# Shaping a nanobody interface against a bacterial HMG-CoA reductase

A surface that mixes hydrophobic side chains with exposed backbone poses two problems at once: a binder must cover the nonpolar groups while compensating the polar ones for the water they lose. The target, a bacterial sequence annotated as hydroxymethylglutaryl-CoA reductase, presents such a site, comprising its N-terminal segment, an arginine-bearing helix and neighbouring loops and strands.

Target sequence: MVSIPPFLLRRLYVKGSLRRTDDGFEFQLRNQLGSGYARQMLPLKVNGKEVPLEQCSFSVDGQETPFTAVTPERPFTLALNRTTIVKVRGVPLEPGTHKVAMGFVVQGFGALSFDFTDVVS

Starting nanobody: EVQLVESGGGLVQPGRSLTLSCAASGFTASFVHMGWYRQAPGKQRELVAAILGGASGEADSVKGRFTISRDNAKNSIYLQMNSLRPEDTALYYCALVEIYITGDRVRDYQYWGQGTQVTVSS

Co-folded model of the target and the binder:
């Protein structure tokens, strides 16, 4: 069995980290599962609606990697026990409860996905 | 050789609790996935709860009633099952997956315990 259950992948999300920004929103991931290499990002979904890849990026210690820059030749890895910020531009969130789904293709594991629900004030 | 030893199953009345235990030995990989699966008669085996690295979780069908935990010193995992219902009746299996990453390839090897029967009946 190579697949990782979505309920374990959900543990990547840092509960309480979903928040609004000037241009959209952001949330945090913290990897306690293990090392892996994402070779492709899939479109984020917010309340069931896809967000274009070009509107999303990772930020680690102030260094940004656009979702579109993640390829088999230049994979992205979530460092163990480091906080990664996912930034989303051009998608305003109203205060209240939102569901976010995230997917990616991990070398050796294939397509993985999870979702989380959290509150924005 | 990998060995998984399950215990704690039994016959209980609805609403009661059981704790399942699984002791693991003989694995060599430093990166392992452990979990509980169950299989009711005539149904496919389903994942109930799992631990990988520093994270653990339970399937939505049992969340809030079942809790997985571990004791690293004993290489053991546990399943605390509360508020048991007749539909929880099943053979519960401990499983361990050894994961090896060699360059850009991932290999896994899966091992199963013998299963411990949980029967919830009035």
């Amino acid at each position: 069995m190579v697949s990782i259950p979505p309920f374990l992948l959900r543990r990547l999300y840092v509960k309480g980290s979903l928040r609004r920004t000037d241009d959209g929103f952001e949330f945090q991931l913290r990897n306690q599962l293990g090392s892996g290499y994402a070779r492709q990002m899939l479109p984020l979904k917010v309340n069931g609606k896809e967000v274009p890849l070009e509107q999303c990026s990772f930020s680690v210690d102030g260094q940004e990697t656009p979702f579109t820059a993640v390829t088999p030749e230049r994979p992205f890895t979530l460092a163990l026990n480091r906080t990664t910020i996912v930034k989303v531009r051009g998608v305003p969130l109203e205060p209240g409860t939102h569901k976010v789904a995230m997917g990616f293709v991990v070398q050796g594991f294939g397509a993985l996905s999870f979702d989380f629900t959290d509150v924005v004030s | 050789e990998v060995q998984l030893v399950e215990s704690g199953g039994g016959l209980v009345q609805p609403g009661r609790s059981l704790t399942l235990s699984c002791a693991a030995s003989g694995f060599t990989a430093s990166f392992v996935h452990m979990g509980w699966y169950r299989q009711a008669p005539g149904k496919q085996r389903e994942l109930v709860a799992a631990i990988l690295g520093g994270a653990s979780g339970e399937a939505d069908s049992v969340k809030g009633r079942f809790t997985i935990s571990r004791d690293n010193a004993k290489n053991s995992i546990y399943l605390q099952m509360n508020s048991l219902r007749p539909e929880d009746t099943a053979l519960y299996y401990c499983a361990l997956v050894e994961i090896y990453i060699t360059g850009d390839r991932v290999r896994d090897y899966q091992y199963w315990g013998q299963g411990t029967q949980v029967t919830v009946s009035s």

All structures and binding effects here are computed, not measured. Numbering is sequential along each chain and follows no antibody scheme. Each variant is made from and compared with the current lead, the best design up to that point.

## 1. D108→S

If D108→S is made in CDR3, binding is likely to be better. The aspartate lies against target M1 and V2 and hydrogen-bonds to the V2 backbone, whereas serine only grazes V2. Reduced contact does not explain the gain, although removing a charge may lower the cost of shedding water. This variant becomes the current lead.

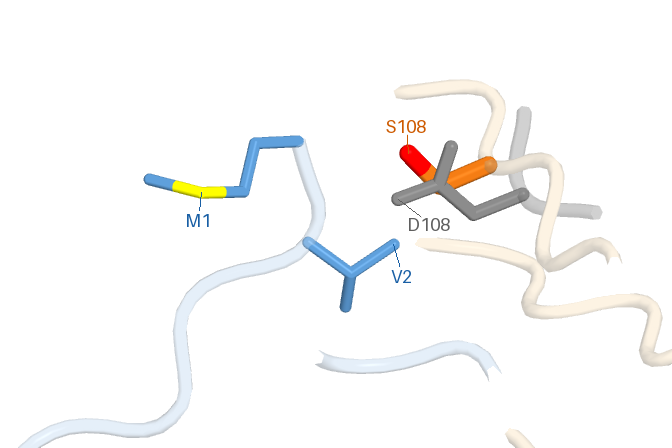
D108→S beside target M1 and V2, with the old side chain gray, the new one orange and target residues blue. The close-ups each come from a single predicted structure, whose polar contacts are dashed; the text counts only contacts that most of the models share.

## 2. S56→Y

When S56→Y is applied in CDR2, predicted binding should persist essentially unchanged. Both residues hydrogen-bond to target R11 through their backbone, which probably makes the side chain unimportant. The lead keeps S56.

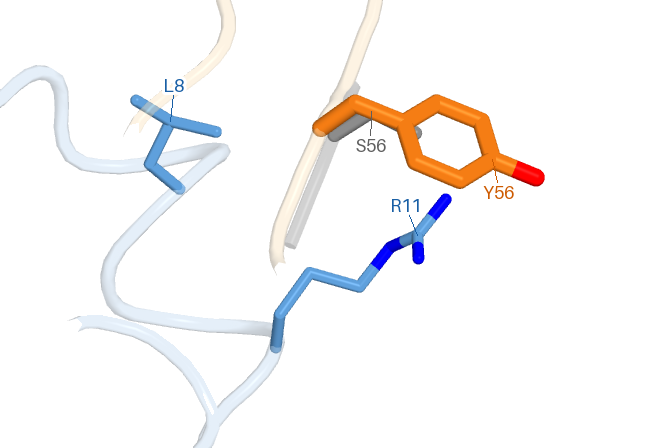
S56→Y with target L8 and R11.

## 3. F31→L

Against the target, the F31→L variant is predicted to perform on par with the current lead. In this design, the CDR1 phenylalanine only brushes target L33, G34 and F109. Leucine makes no lasting contact, but there is apparently little to lose. F31 stays.

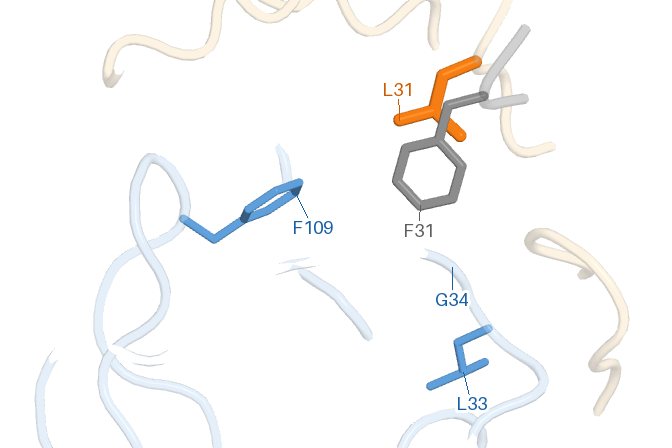
F31→L with target L33, G34 and F109.

## 4. A55→E

If A55→E is made in CDR2, binding is expected to be comparable. Glutamate preserves alanine's packing against target R11 and L33, reaches Q32 and forms a salt bridge with R11. Such ion pairs often repay little more than the cost of desolvating them, which may be the case here. A55 is retained.

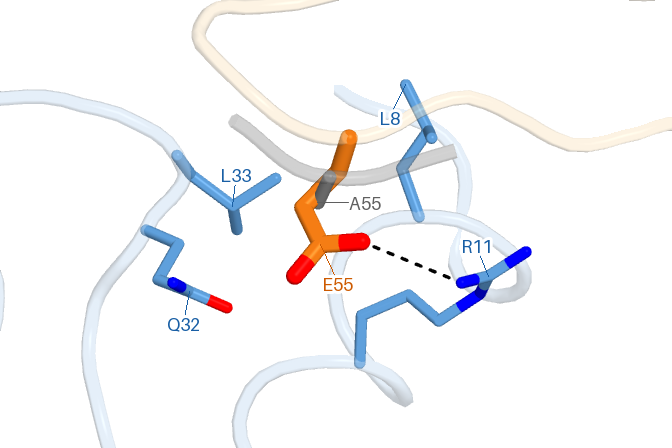
A55→E with target L8, R11, Q32 and L33.

## 5. G57→W

When G57→W is applied in CDR2, predicted binding weakens sharply. Glycine sits at the edge of contact with target F7 and L8, and the tryptophan variant cannot be placed reliably on the target. There may be too little room beside the helix, or the binder may need glycine's backbone freedom. G57 stays.

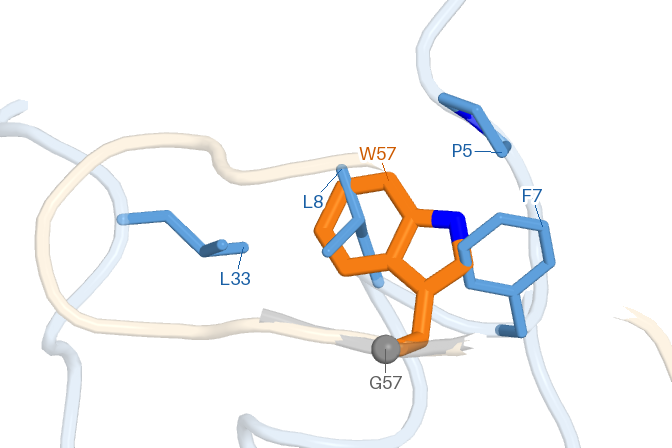
G57→W laid onto the earlier design's pose, with target P5, F7, L8 and L33.

## 6. L52→V

The L52→V variant is predicted to perform worse than the current lead. This CDR2 leucine rests against target I4. Valine, shorter and branched nearer the backbone, may fail to reach it, although the variant's binding geometry is too uncertain to confirm this. The lead keeps L52.

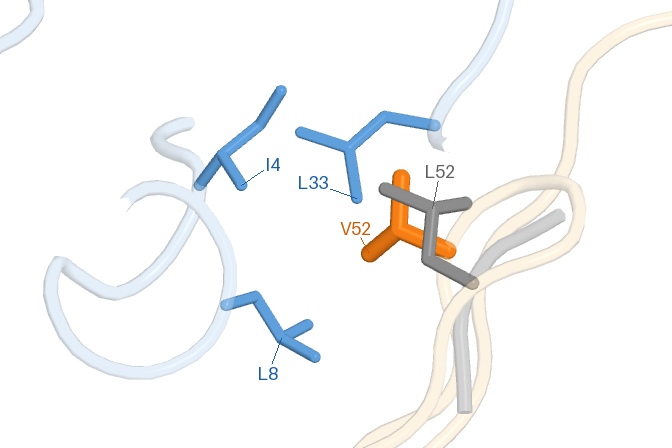
L52→V with target I4, L8 and L33.

## 7. I99→Y

If I99→Y is made in CDR3, binding is expected to be better. Isoleucine merely skims target V2 and F109, while tyrosine packs against both and hydrogen-bonds to the backbone of target S3. A long aromatic side chain with a polar tip seems well suited to hydrophobic groups lying beside exposed backbone. Y99 joins S108 in the lead.

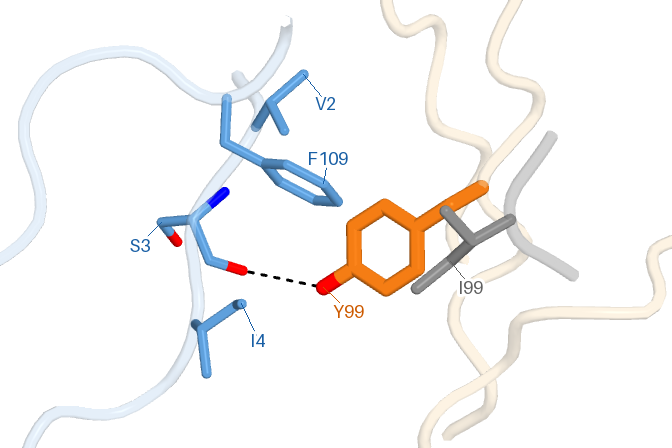
I99→Y with target V2, S3, I4 and F109.

## 8. G54→L

When G54→L is applied in CDR2, modelled binding stays about the same. The main-chain hydrogen bond with target Q32 survives. Binder L54 and A55 gain packing against Q32, and binder V97 and Q110 against target V2, but Y99 loses its bond to target S3. These changes may cancel, and G54 remains.

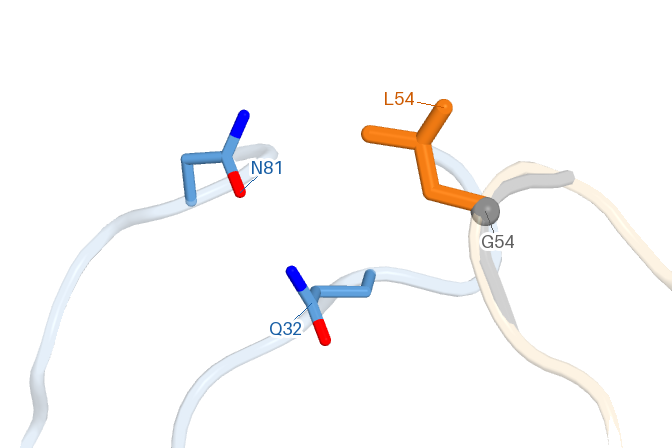
G54→L with target Q32 and N81.

## 9. E58→M

Against the target, the E58→M variant is predicted to outperform the current lead. Either residue at this CDR2 position makes only glancing contact with target F7. The gains appear in CDR3, where V97 now packs against target V2, and Y99 and S108 hydrogen-bond to its backbone. The effect may be indirect, since local contacts do not explain it. M58 is carried forward.

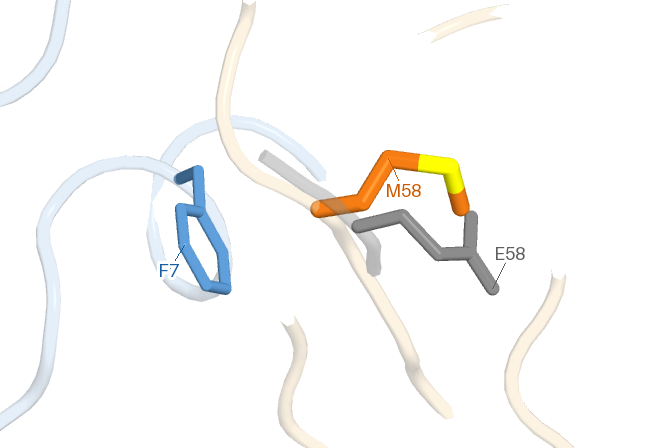
E58→M with target F7.

## 10. F31→L

If F31→L is made in the present lead, binding is expected to be far poorer. Binder F31 now packs against target F109, but so does leucine, leaving the size of the loss unexplained. The same mutation is neutral in variant 3, before Y99 and M58 are added, so the ring's value appears to depend on its surroundings. F31 is kept.

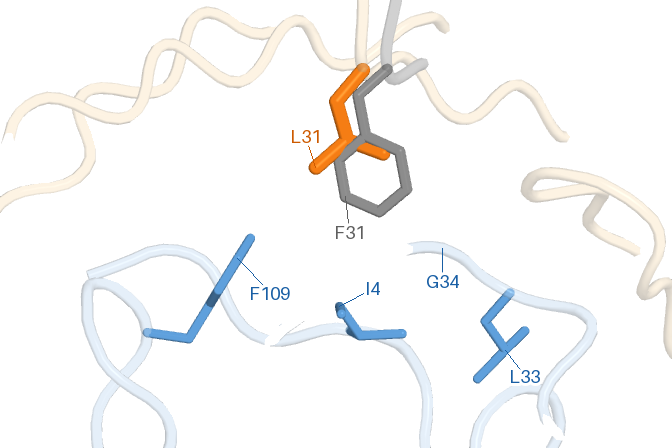
F31→L with target I4, L33, G34 and F109.

## 11. S108→R

When S108→R is applied, predicted binding weakens. In the current lead, serine both packs against target V2 and bonds to its backbone. Arginine only brushes target M1 and S3, while binder V97 loses its packing and Y99 its hydrogen bond at V2. Since aspartate also ranks below serine, a small, uncharged residue seems preferable. S108 stays.

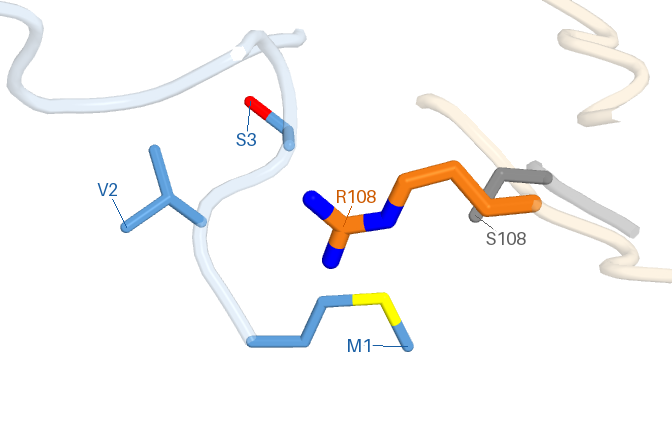
S108→R with target M1, V2 and S3.

## 12. V106→A

The V106→A variant is predicted to perform worse than the current lead. This CDR3 valine covers target M1, G108 and F109. Alanine contacts target V2 and G108, adding a main-chain hydrogen bond with the latter, but gives up M1 and F109. At target V2, binder Y99 gains packing, yet V97 loses contact and both Y99 and S108 lose their hydrogen bonds. Valine's bulk may help seat the whole loop, and it is retained.

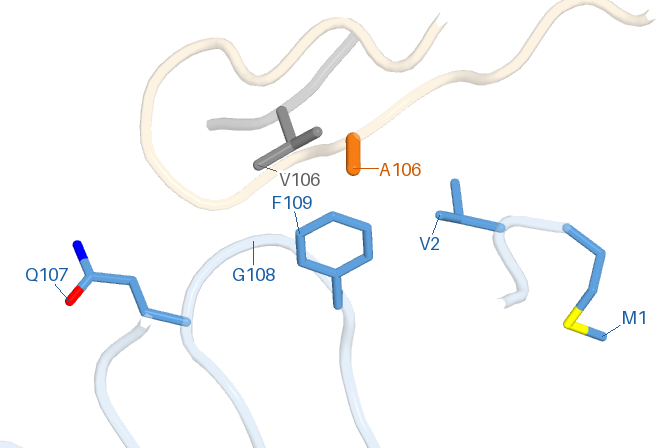
V106→A with target M1, V2, Q107, G108 and F109.

## 13. G53→Y

If G53→Y is made in CDR2, binding is expected to be poorer. Tyrosine lies against target Q32 and L33, which glycine scarcely reaches, so the contacts do not account for the loss. Replacing glycine may strain the loop. The lead keeps G53.

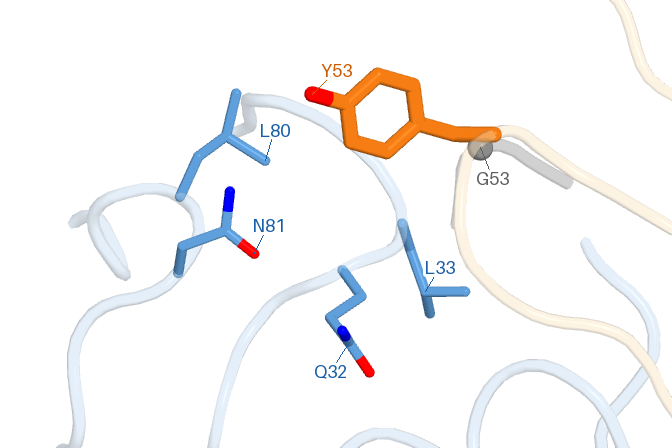
G53→Y with target Q32, L33, L80 and N81.

## 14. Y99→A

When Y99→A is applied, computed binding weakens greatly. Tyrosine here spans target M1 and F109 and hydrogen-bonds to the backbone of target V2 and S3. Alanine has neither the reach nor the hydroxyl, and the variant yields no dependable bound structure. Together with variant 7, this suggests that Y99 is an anchor. It stays.

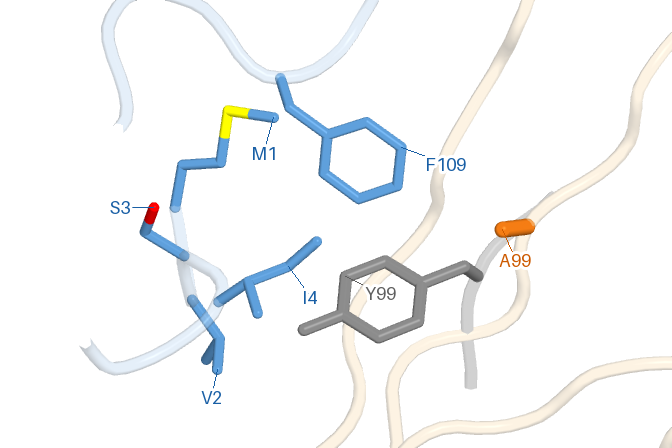
Y99→A with target M1, V2, S3, I4 and F109.

## 15. L52→Q

Against the target, the L52→Q variant is predicted to perform far worse than the current lead. Leucine nestles against target I4 and L33, whereas glutamine only grazes these and target L8 and Q32. Binder S108 also loses its bond to target V2. With valine disfavored too, the position appears to need both length and nonpolar character. L52 remains.

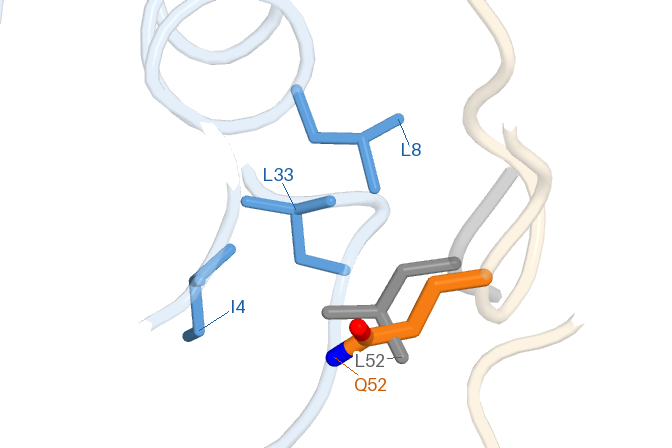
L52→Q with target I4, L8 and L33.

## 16. H33→M

If H33→M is made in CDR1, binding is expected to be far better. Histidine packs against target P5. Methionine keeps that contact and extends to target L8, while binder Y99 gains packing against target I4. A flexible, nonpolar chain probably fits this hydrophobic patch better than a rigid, polar ring. M33 enters the lead.

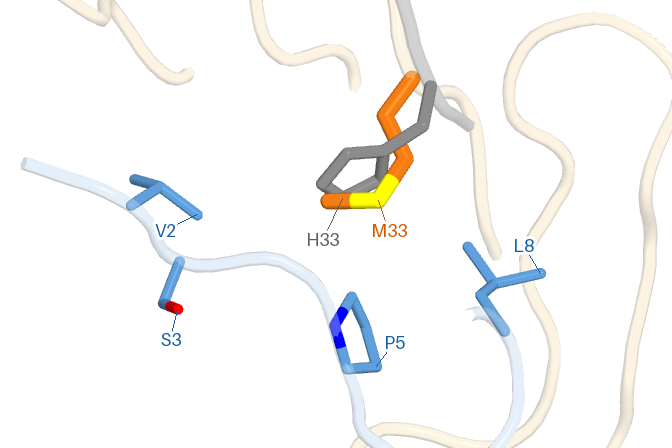
H33→M with target V2, S3, P5 and L8.

## 17. G57→T

When G57→T is applied, predicted binding weakens severely. Threonine packs against target F7 and L8, which glycine only approaches. Binder Y99 gains a bond to target S3, and binder I101 meets target F109. However, binder F31, L47 and A50 lose their respective contacts with target G34, P5 and F7. Taken with the tryptophan result, this suggests that even a modest side chain disturbs the fit. G57 is kept.

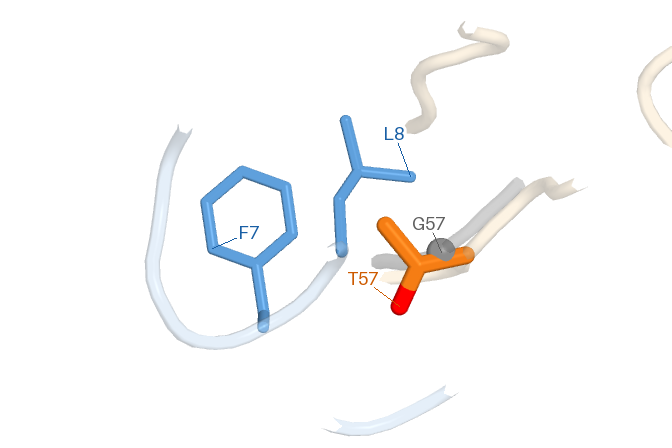
G57→T with target F7 and L8.

## 18. I101→L

The I101→L variant is predicted to perform on par with the current lead. This CDR3 isoleucine hardly reaches target F109, and leucine has no persistent contact, so the position seems peripheral. I101 stays.

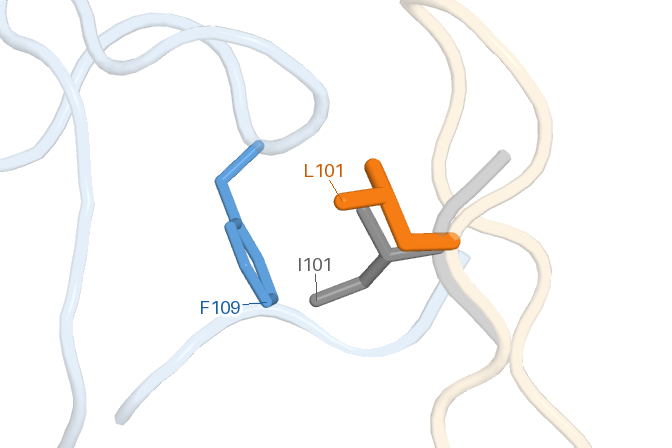
I101→L with target F109.

## What the target asks of a binder

The best design is variant 16, carrying H33→M + E58→M + I99→Y + D108→S. It is predicted to bind far better than the starting nanobody, and its interface is modelled with confidence.

Final sequence: EVQLVESGGGLVQPGRSLTLSCAASGFTASFVMMGWYRQAPGKQRELVAAILGGASGMADSVKGRFTISRDNAKNSIYLQMNSLRPEDTALYYCALVEYYITGDRVRSYQYWGQGTQVTVSS

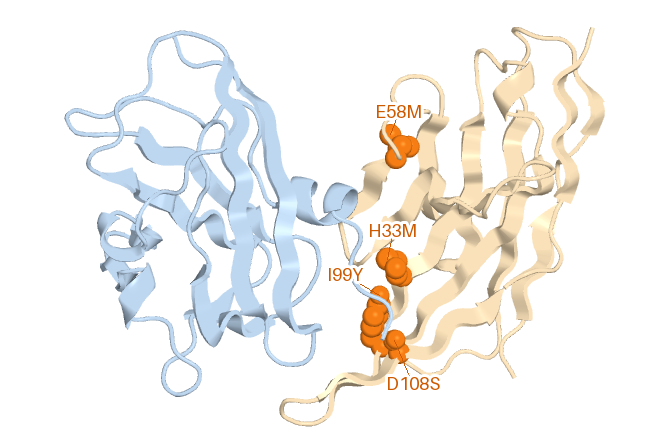
The final complex, with the target pale blue, the binder pale orange and side chains that differ from the start as orange spheres.

The predictions favor nonpolar side chains of adequate reach over the hydrophobic patch: binder M33 against target P5 and L8, and binder L52 against target I4 and L33. Binder L47 and A50 cover target F7, although neither is varied. In CDR3, the preference is for tyrosine at 99, bridging the target's N-terminus and F109, valine at 106 against target G108 and F109, and a small, neutral serine at 108, bonding to the target V2 backbone. Methionine at 58 and, in the later background, phenylalanine at 31 are also favored, for less evident reasons.

Binder positions 54 and 56 hydrogen-bond through their backbone and tolerate the larger residues tried, while a salt bridge from 55 brings no predicted benefit. The predictions argue against replacing G53 or G57, shrinking 52, 99 or 106, making 52 polar, or placing a charge at 108. Added contacts appear to help only when the rest of the interface can accommodate them.